Target: the DP-EP family protein from Shewanella.

Target sequence: MDTYTFDVKVIVDSNSVPVFNYYAPGSDKPLTSEERVVTITGPSIIFYKLIETEFSPAGLKFVGAGFKTPFDGVIENVYVSDNGDTLVLEDLCVDTGTSNFQLLLKTTENNLTLMSPDPQVINKKK

Starting binder sequence: MKVKEVQRIGEDRVVEVLYKRRKVNFRIGKEGVQMEWFFLNPGIRISKDELALMGSRAIEFVNQ

Predicted starting complex, target first:
């Protein structure tokens, strides 16, 4: 069972537009879009952990995920941790393919859902 | 299982399905499901099989 973890920082610019940055755990260097691509060859669990900063909206929590293509055999389960700060995707199936998805969040500042603008990508080979 | 249309995006219809504390919005266009948004309470999982069942109900709803 392989695990992949990304730290996620979300800030809102002066136009109320959310900006999502992704990091390897313990790193302060933002990952490029290519570095965020996960390539798996077997059963895997992927974690997205919210890291709140002074520039983040208040009370950020995951509320789910949005998938651009319906199940293509890559992701088996999706869930949000009990405290809402981690989104978890589990891949236990044998099918190959590519999954594209958005992160869905809420804040205590308003009733709107925040969506990551660029899709996260998981490729499953073999 | 509860099913209702909640939005239109162009010619696509967005259908909400509620099932066992799982909420999924299906964006359905001419060529089928284009997007799925999972709204999950903490501790609630959604599996591939559950999603397929919910999706079939959303498709039935738009084909009525």

Every verdict on binding, like every structure, came from prediction rather than measurement.

## Candidate 1: F38P

Predicted binding was weaker with F38P, in the binder's fourth strand, so the starting design remained the running best. F38 had made a backbone hydrogen bond with target A65 and laid its ring against target F67, F71 and V78. The proline variant could not be placed reliably on the target. Proline lacks a backbone NH and fits poorly within a strand, so it probably disrupted the pairing between the chains.

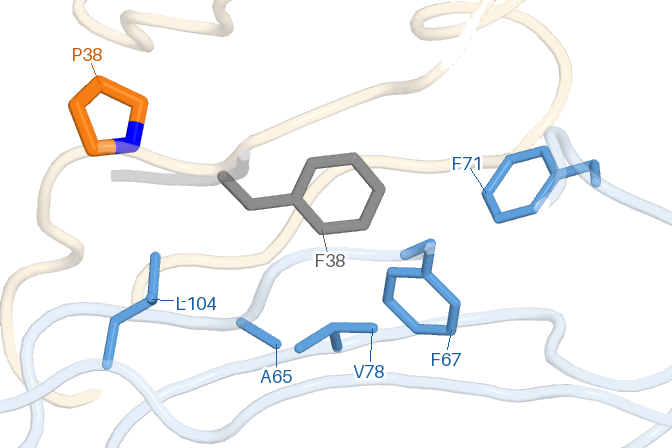
F38P laid onto the earlier design's pose, with the old side chain in gray, the new one in orange, and target A65, F67, F71, V78 and L104 in blue. Each close-up shows one of several predicted models, with close polar atoms joined by dashes; the description keeps to bonds found in a majority of the models.

## Candidate 2: L40F

L40F, further along the same strand, left predicted affinity about the same and was not kept. Both residues made a backbone hydrogen bond with target V63. Leucine had touched target V78 and Y79, while phenylalanine met G64, V78 and V80. This hydrophobic patch seemed to have room for a larger nonpolar group without rewarding it.

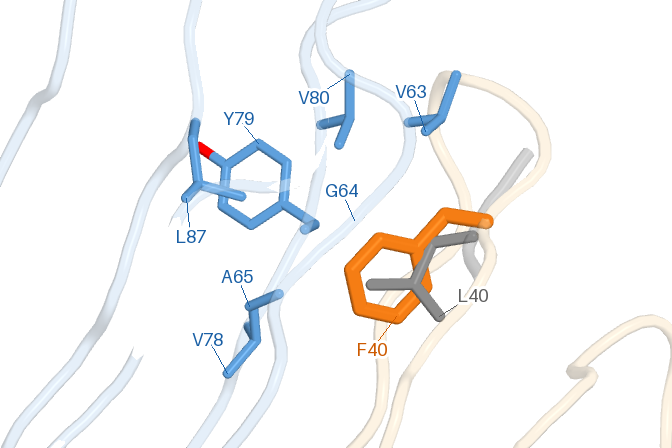
L40F with nearby target residues, including V63, G64, V78, Y79 and V80.

## Candidate 3: G43M

The loop edit G43M was predicted to destabilize the complex and was dropped. Binder G43 had only grazed target V80 and D82, and with methionine no dependable binding arrangement emerged. The loop may have needed a backbone shape that glycine adopts easily, or it may have lacked space for a long side chain.

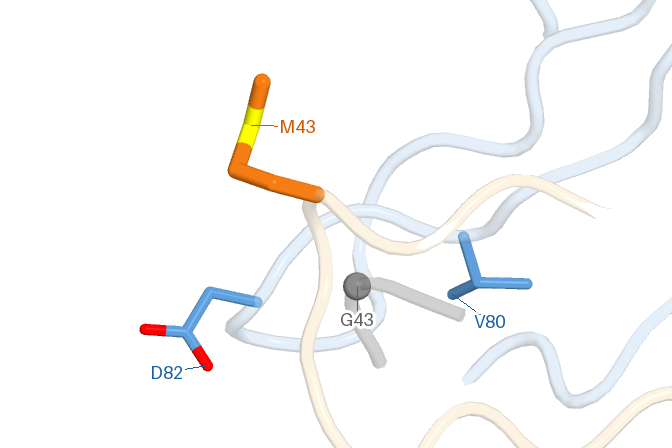
G43M beside target V80 and D82.

## Candidate 4: F38Y

With F38Y, the modelled interaction was essentially unchanged, and the running best stood. Tyrosine preserved the backbone hydrogen bond with target A65 and the packing against target F67 and V78, but lost touch with target F71. The added hydroxyl was apparently tolerated, although it found no hydrogen-bonding partner on the target.

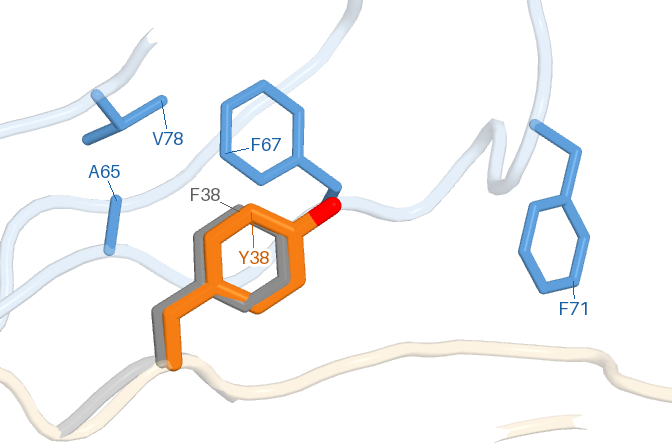
F38Y among target A65, F67, F71 and V78.

## Candidate 5: R45Y

R45Y, in the binder's loop after the fourth strand, made little difference to predicted binding and was set aside. Arginine had rested on target Y79 and formed a salt bridge with target E90, whereas tyrosine kept only the Y79 contact. Either the salt bridge contributed little, or shifts elsewhere offset its loss, such as a new hydrogen bond from binder W37 to target Q102.

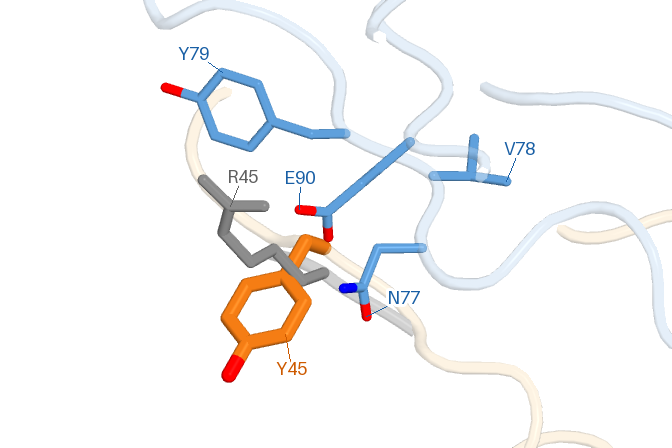
R45Y with target N77, V78, Y79 and E90.

## Candidate 6: I46L

Predicted affinity decreased with I46L, so isoleucine stayed at this loop position. Binder I46 had formed a backbone hydrogen bond with target V78, and the leucine variant had no trustworthy placement. The two side chains are equal in size, but isoleucine branches closer to the backbone, which may have helped hold this segment in an extended shape suited to pairing.

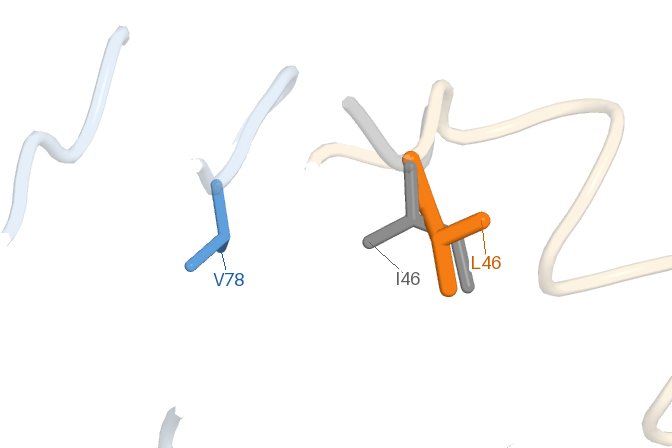
I46L overlaid on the earlier design's pose, next to target V78.

## Candidate 7: M35D

The modelled interaction got weaker with M35D, early in the fourth strand, and the edit was discarded. Methionine had stretched across target G66, F67 and K68. With aspartate, the binder's position became uncertain. Although a negative charge might seem to suit target K68, aspartate is short and a poor strand former, and it probably could not replace methionine's reach.

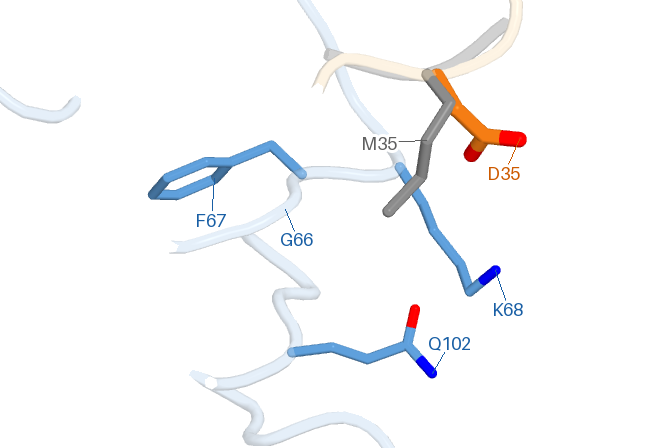
M35D near target G66, F67, K68 and Q102.

## Candidate 8: N41P

N41P greatly increased predicted affinity, and this candidate became the running best. Position 41 sat in the loop just past the binder's fourth strand, where neither residue made lasting contact with the target.

The contacts changed elsewhere. Binder V33 gained packing against target F71, binder E36 hydrogen-bonded to that residue's backbone, and binder W37 hydrogen-bonded to target Q102. Salt bridges to target E90 and D95 disappeared, as did the contact of binder M35 with target G66. Proline restricts backbone rotation, so it may have set the loop in a shape favorable for binding, though the contacts alone did not establish this.

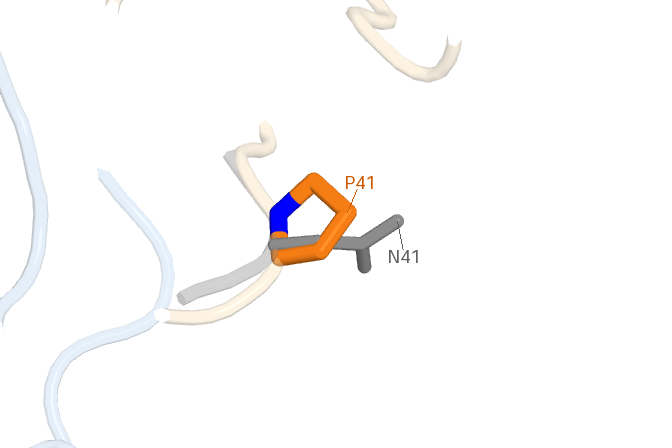
N41P in the binder, with no target residue close enough to be drawn.

## Candidate 9: L51P

Predicted binding was far weaker when L51P was added to the N41P design, and the edit was rejected. L51, in the binder's first helix, had leaned on target F71. The variant yielded no reliable model of the complex. Proline likely did harm in two ways, by removing a hydrophobic contact and by interrupting the helix's backbone hydrogen bonds.

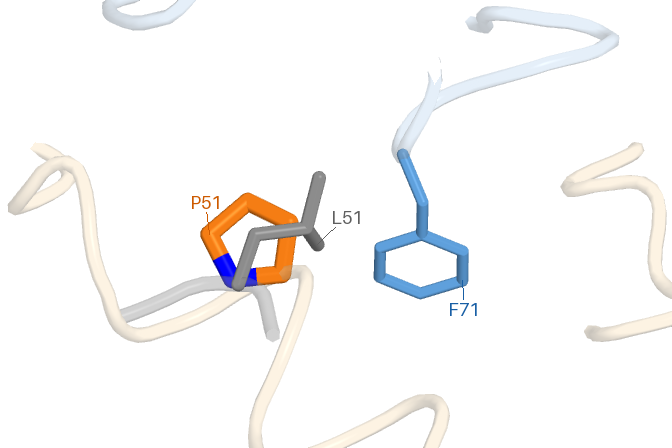
L51P beside target F71.

## Candidate 10: I46Y

I46Y was predicted to destabilize the complex severely, leaving the running best as it was. The isoleucine backbone had paired with target V78, but with tyrosine the binder could not be positioned with any certainty. Together with I46L, this suggested that the loop depended on isoleucine's particular shape, which neither a differently branched chain nor a large ring supplied.

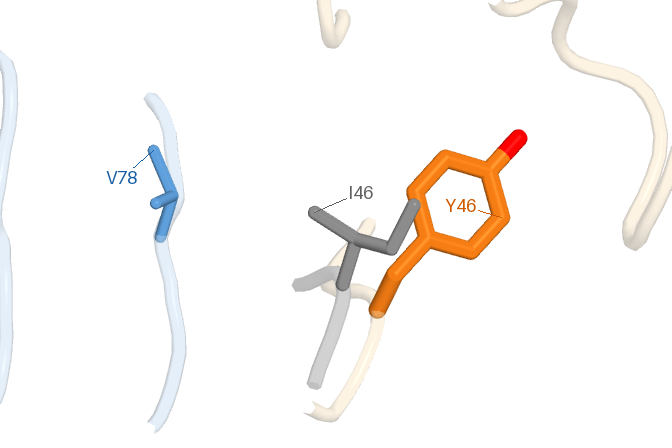
I46Y superimposed on the earlier design's pose, with target V78.

## Candidate 11: I44V

Shortening a loop side chain with I44V lowered predicted affinity, and the edit was not retained. Both residues only brushed target V78, Y79 and V80, so their own contacts did not explain the result. Elsewhere, binder E36 lost its hydrogen bond to target F71 and binder R45 lost contact with target N77. Isoleucine's extra carbon may have supported the loop from within the binder.

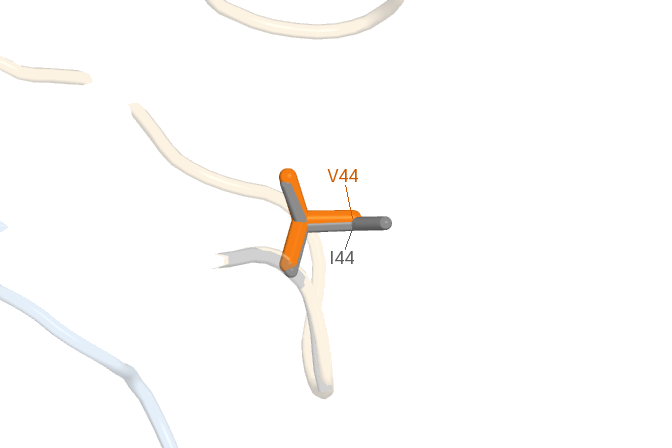
I44V, with no target residue near enough to appear.

## Candidate 12: L40D

The modelled interaction became much weaker with L40D, so leucine was kept. L40 had joined the fourth strand to target V63 through a backbone hydrogen bond while covering target V78. No credible bound arrangement was found for aspartate. Since phenylalanine had been tolerated here, the likely problem was the cost of burying a charge against a nonpolar surface.

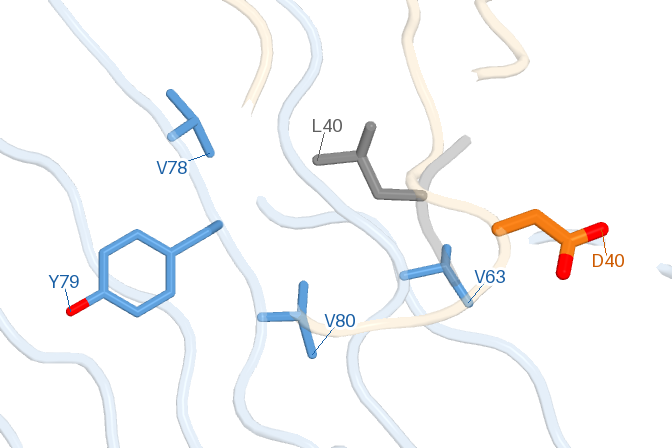
L40D with target V63, V78, Y79 and V80.

## Candidate 13: M35V

M35V weakened predicted binding and was not carried forward. Methionine had lain against target F67 and K68. Valine instead made a backbone hydrogen bond with target F67 and touched target P70, taking over both contacts from binder E36, while binder Q34 moved onto target K68. This pattern suggested that the start of the strand had slipped by one residue into a less favorable alignment.

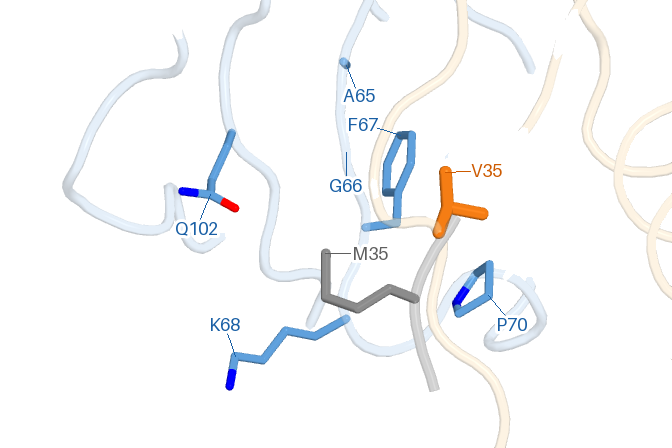
M35V and the surrounding target residues, including F67, K68 and P70.

## Candidate 14: W37F

Predicted affinity fell with W37F, in the middle of the fourth strand, and tryptophan stayed. W37 had rested on target L104 and hydrogen-bonded to target Q102. Phenylalanine contacted target G66, L104 and M115 but lacked the ring NH needed for that bond. The new packing apparently did not make up for losing tryptophan's larger ring, its hydrogen bond, or both.

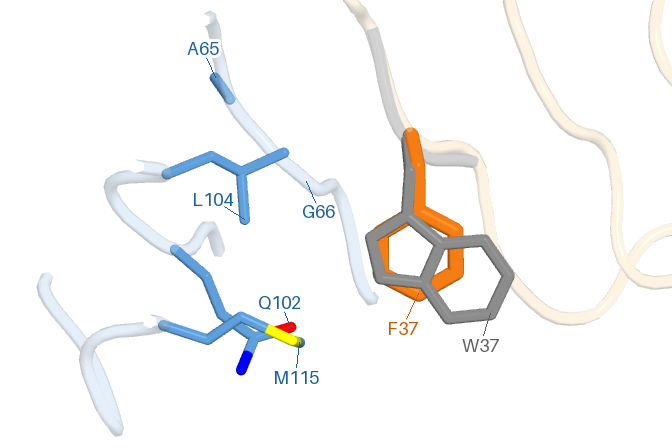
W37F among target A65, G66, Q102, L104 and M115.

## Candidate 15: F38L

Predicted binding was far stronger with F38L, which joined N41P in the running best. Leucine made the same contacts from the fourth strand as phenylalanine had: a backbone hydrogen bond with target A65 and packing against target F67 and V78. Binder R45 regained its salt bridge with target E90, and binder E36 lost its hydrogen bond to target F71.

These small changes did not account for so large a gain. Leucine, smaller and more flexible than phenylalanine or tyrosine, may have fitted the patch more comfortably while keeping the backbone NH that proline lacked.

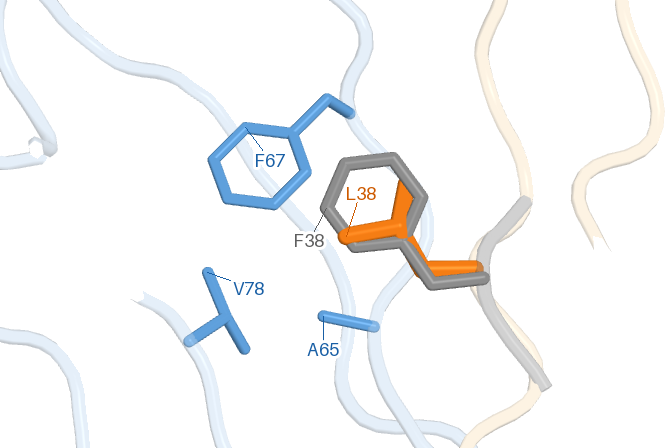
F38L with target A65, F67 and V78.

## Candidate 16: E36A

E36A was predicted to stabilize the complex and was carried forward with F38L+N41P. Like glutamate, alanine at this strand position paired with the backbone of target F67 and touched target P70. Binder F26 now reached target F71, and binder L51 replaced binder V33 against target P70. Removing a long, charged side chain may have let the binder's hydrophobic residues settle around this target loop.

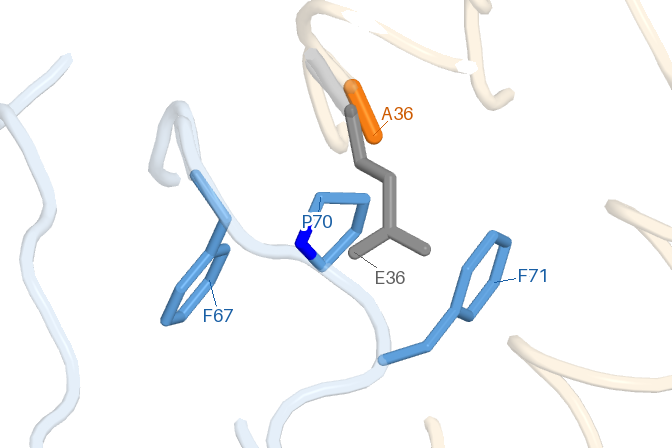
E36A next to target F67, P70 and F71.

## Candidate 17: A36S

Predicted affinity held about level with A36S, and the running best kept its alanine. Serine maintained the backbone hydrogen bond with target F67 but no longer touched target P70. Binder L51 also left that proline, while binder V33 returned to it. Small size seemed to matter more at position 36 than the presence or absence of a hydroxyl.

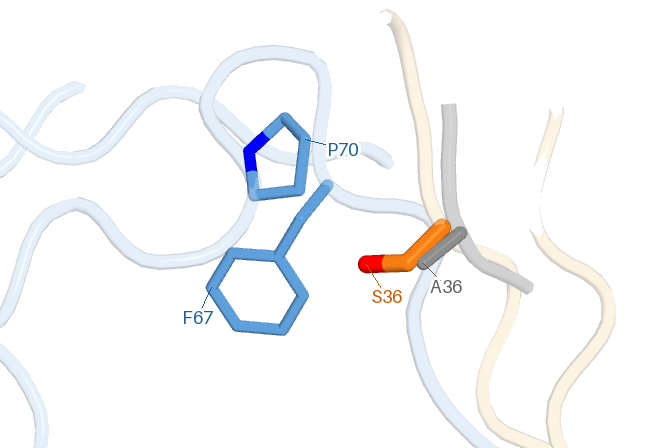
A36S beside target F67 and P70.

## Candidate 18: M35E

M35E produced no appreciable change in the modelled interaction and was not adopted. Methionine had spanned target G66, F67 and K68, while glutamate touched only K68 and formed a salt bridge with it. The charge pair plausibly compensated for the lost packing. Aspartate and valine had both fared worse than methionine, albeit in earlier designs, which pointed to a preference for a long, flexible side chain at this strand position.

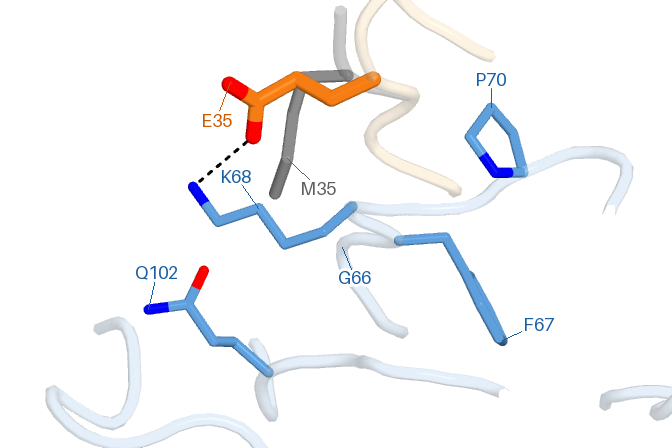
M35E with target G66, F67, K68, P70 and Q102.

## The overall best design

The best design was E36A+F38L+N41P. Its predicted binding was far stronger than that of the starting design, and its interface was modelled with confidence.

Final binder sequence: MKVKEVQRIGEDRVVEVLYKRRKVNFRIGKEGVQMAWLFLPPGIRISKDELALMGSRAIEFVNQ

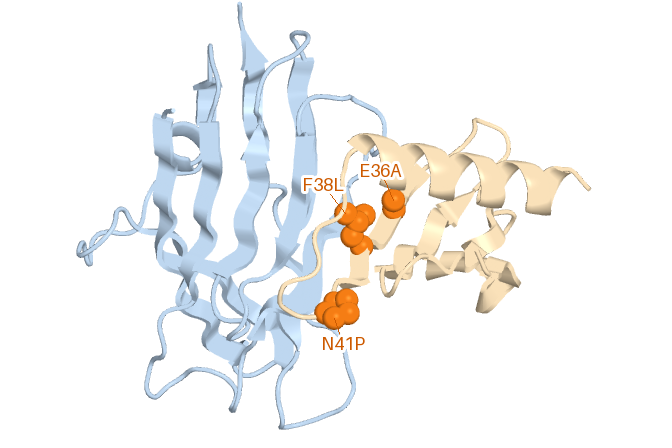
The whole final complex, with the target in pale blue, the binder in pale orange, and the side chains of E36A+F38L+N41P as orange spheres.

## What the predictions favored

The predictions favored a binder that paired its backbone with two target strands. Binder A36, L38 and L40 hydrogen-bonded to target F67, A65 and V63, respectively, and binder G43, I46 and K48 did the same with target V80, V78 and E76. Hydrophobic packing surrounded these bonds: binder L38 and L40 covered target V78, binder W37 and F39 met target L104, and binder F26, V33 and L51 gathered around target P70 and F71.

Along the binder's strand, the preferred side chains were a long, flexible one at 35, a small one at 36, tryptophan at 37, leucine over an aromatic ring at 38, and a sizeable nonpolar one at 40. In the following loop, the predictions favored proline at 41, glycine at 43 and isoleucine at 44 and 46, probably for their effect on its shape. Position 45 accepted arginine or tyrosine, and side chains that formed salt bridges at 35 or 45 offered no clear advantage.

The binder edits to avoid, by these predictions, were proline within the pairing strand at 38 or the helix at 51, aspartate at 35 or 40, and added bulk at 43 or 46. Even the mild-looking M35V, W37F, I44V and I46L lowered predicted affinity, so keeping a side chain hydrophobic was not enough where its shape appeared to matter.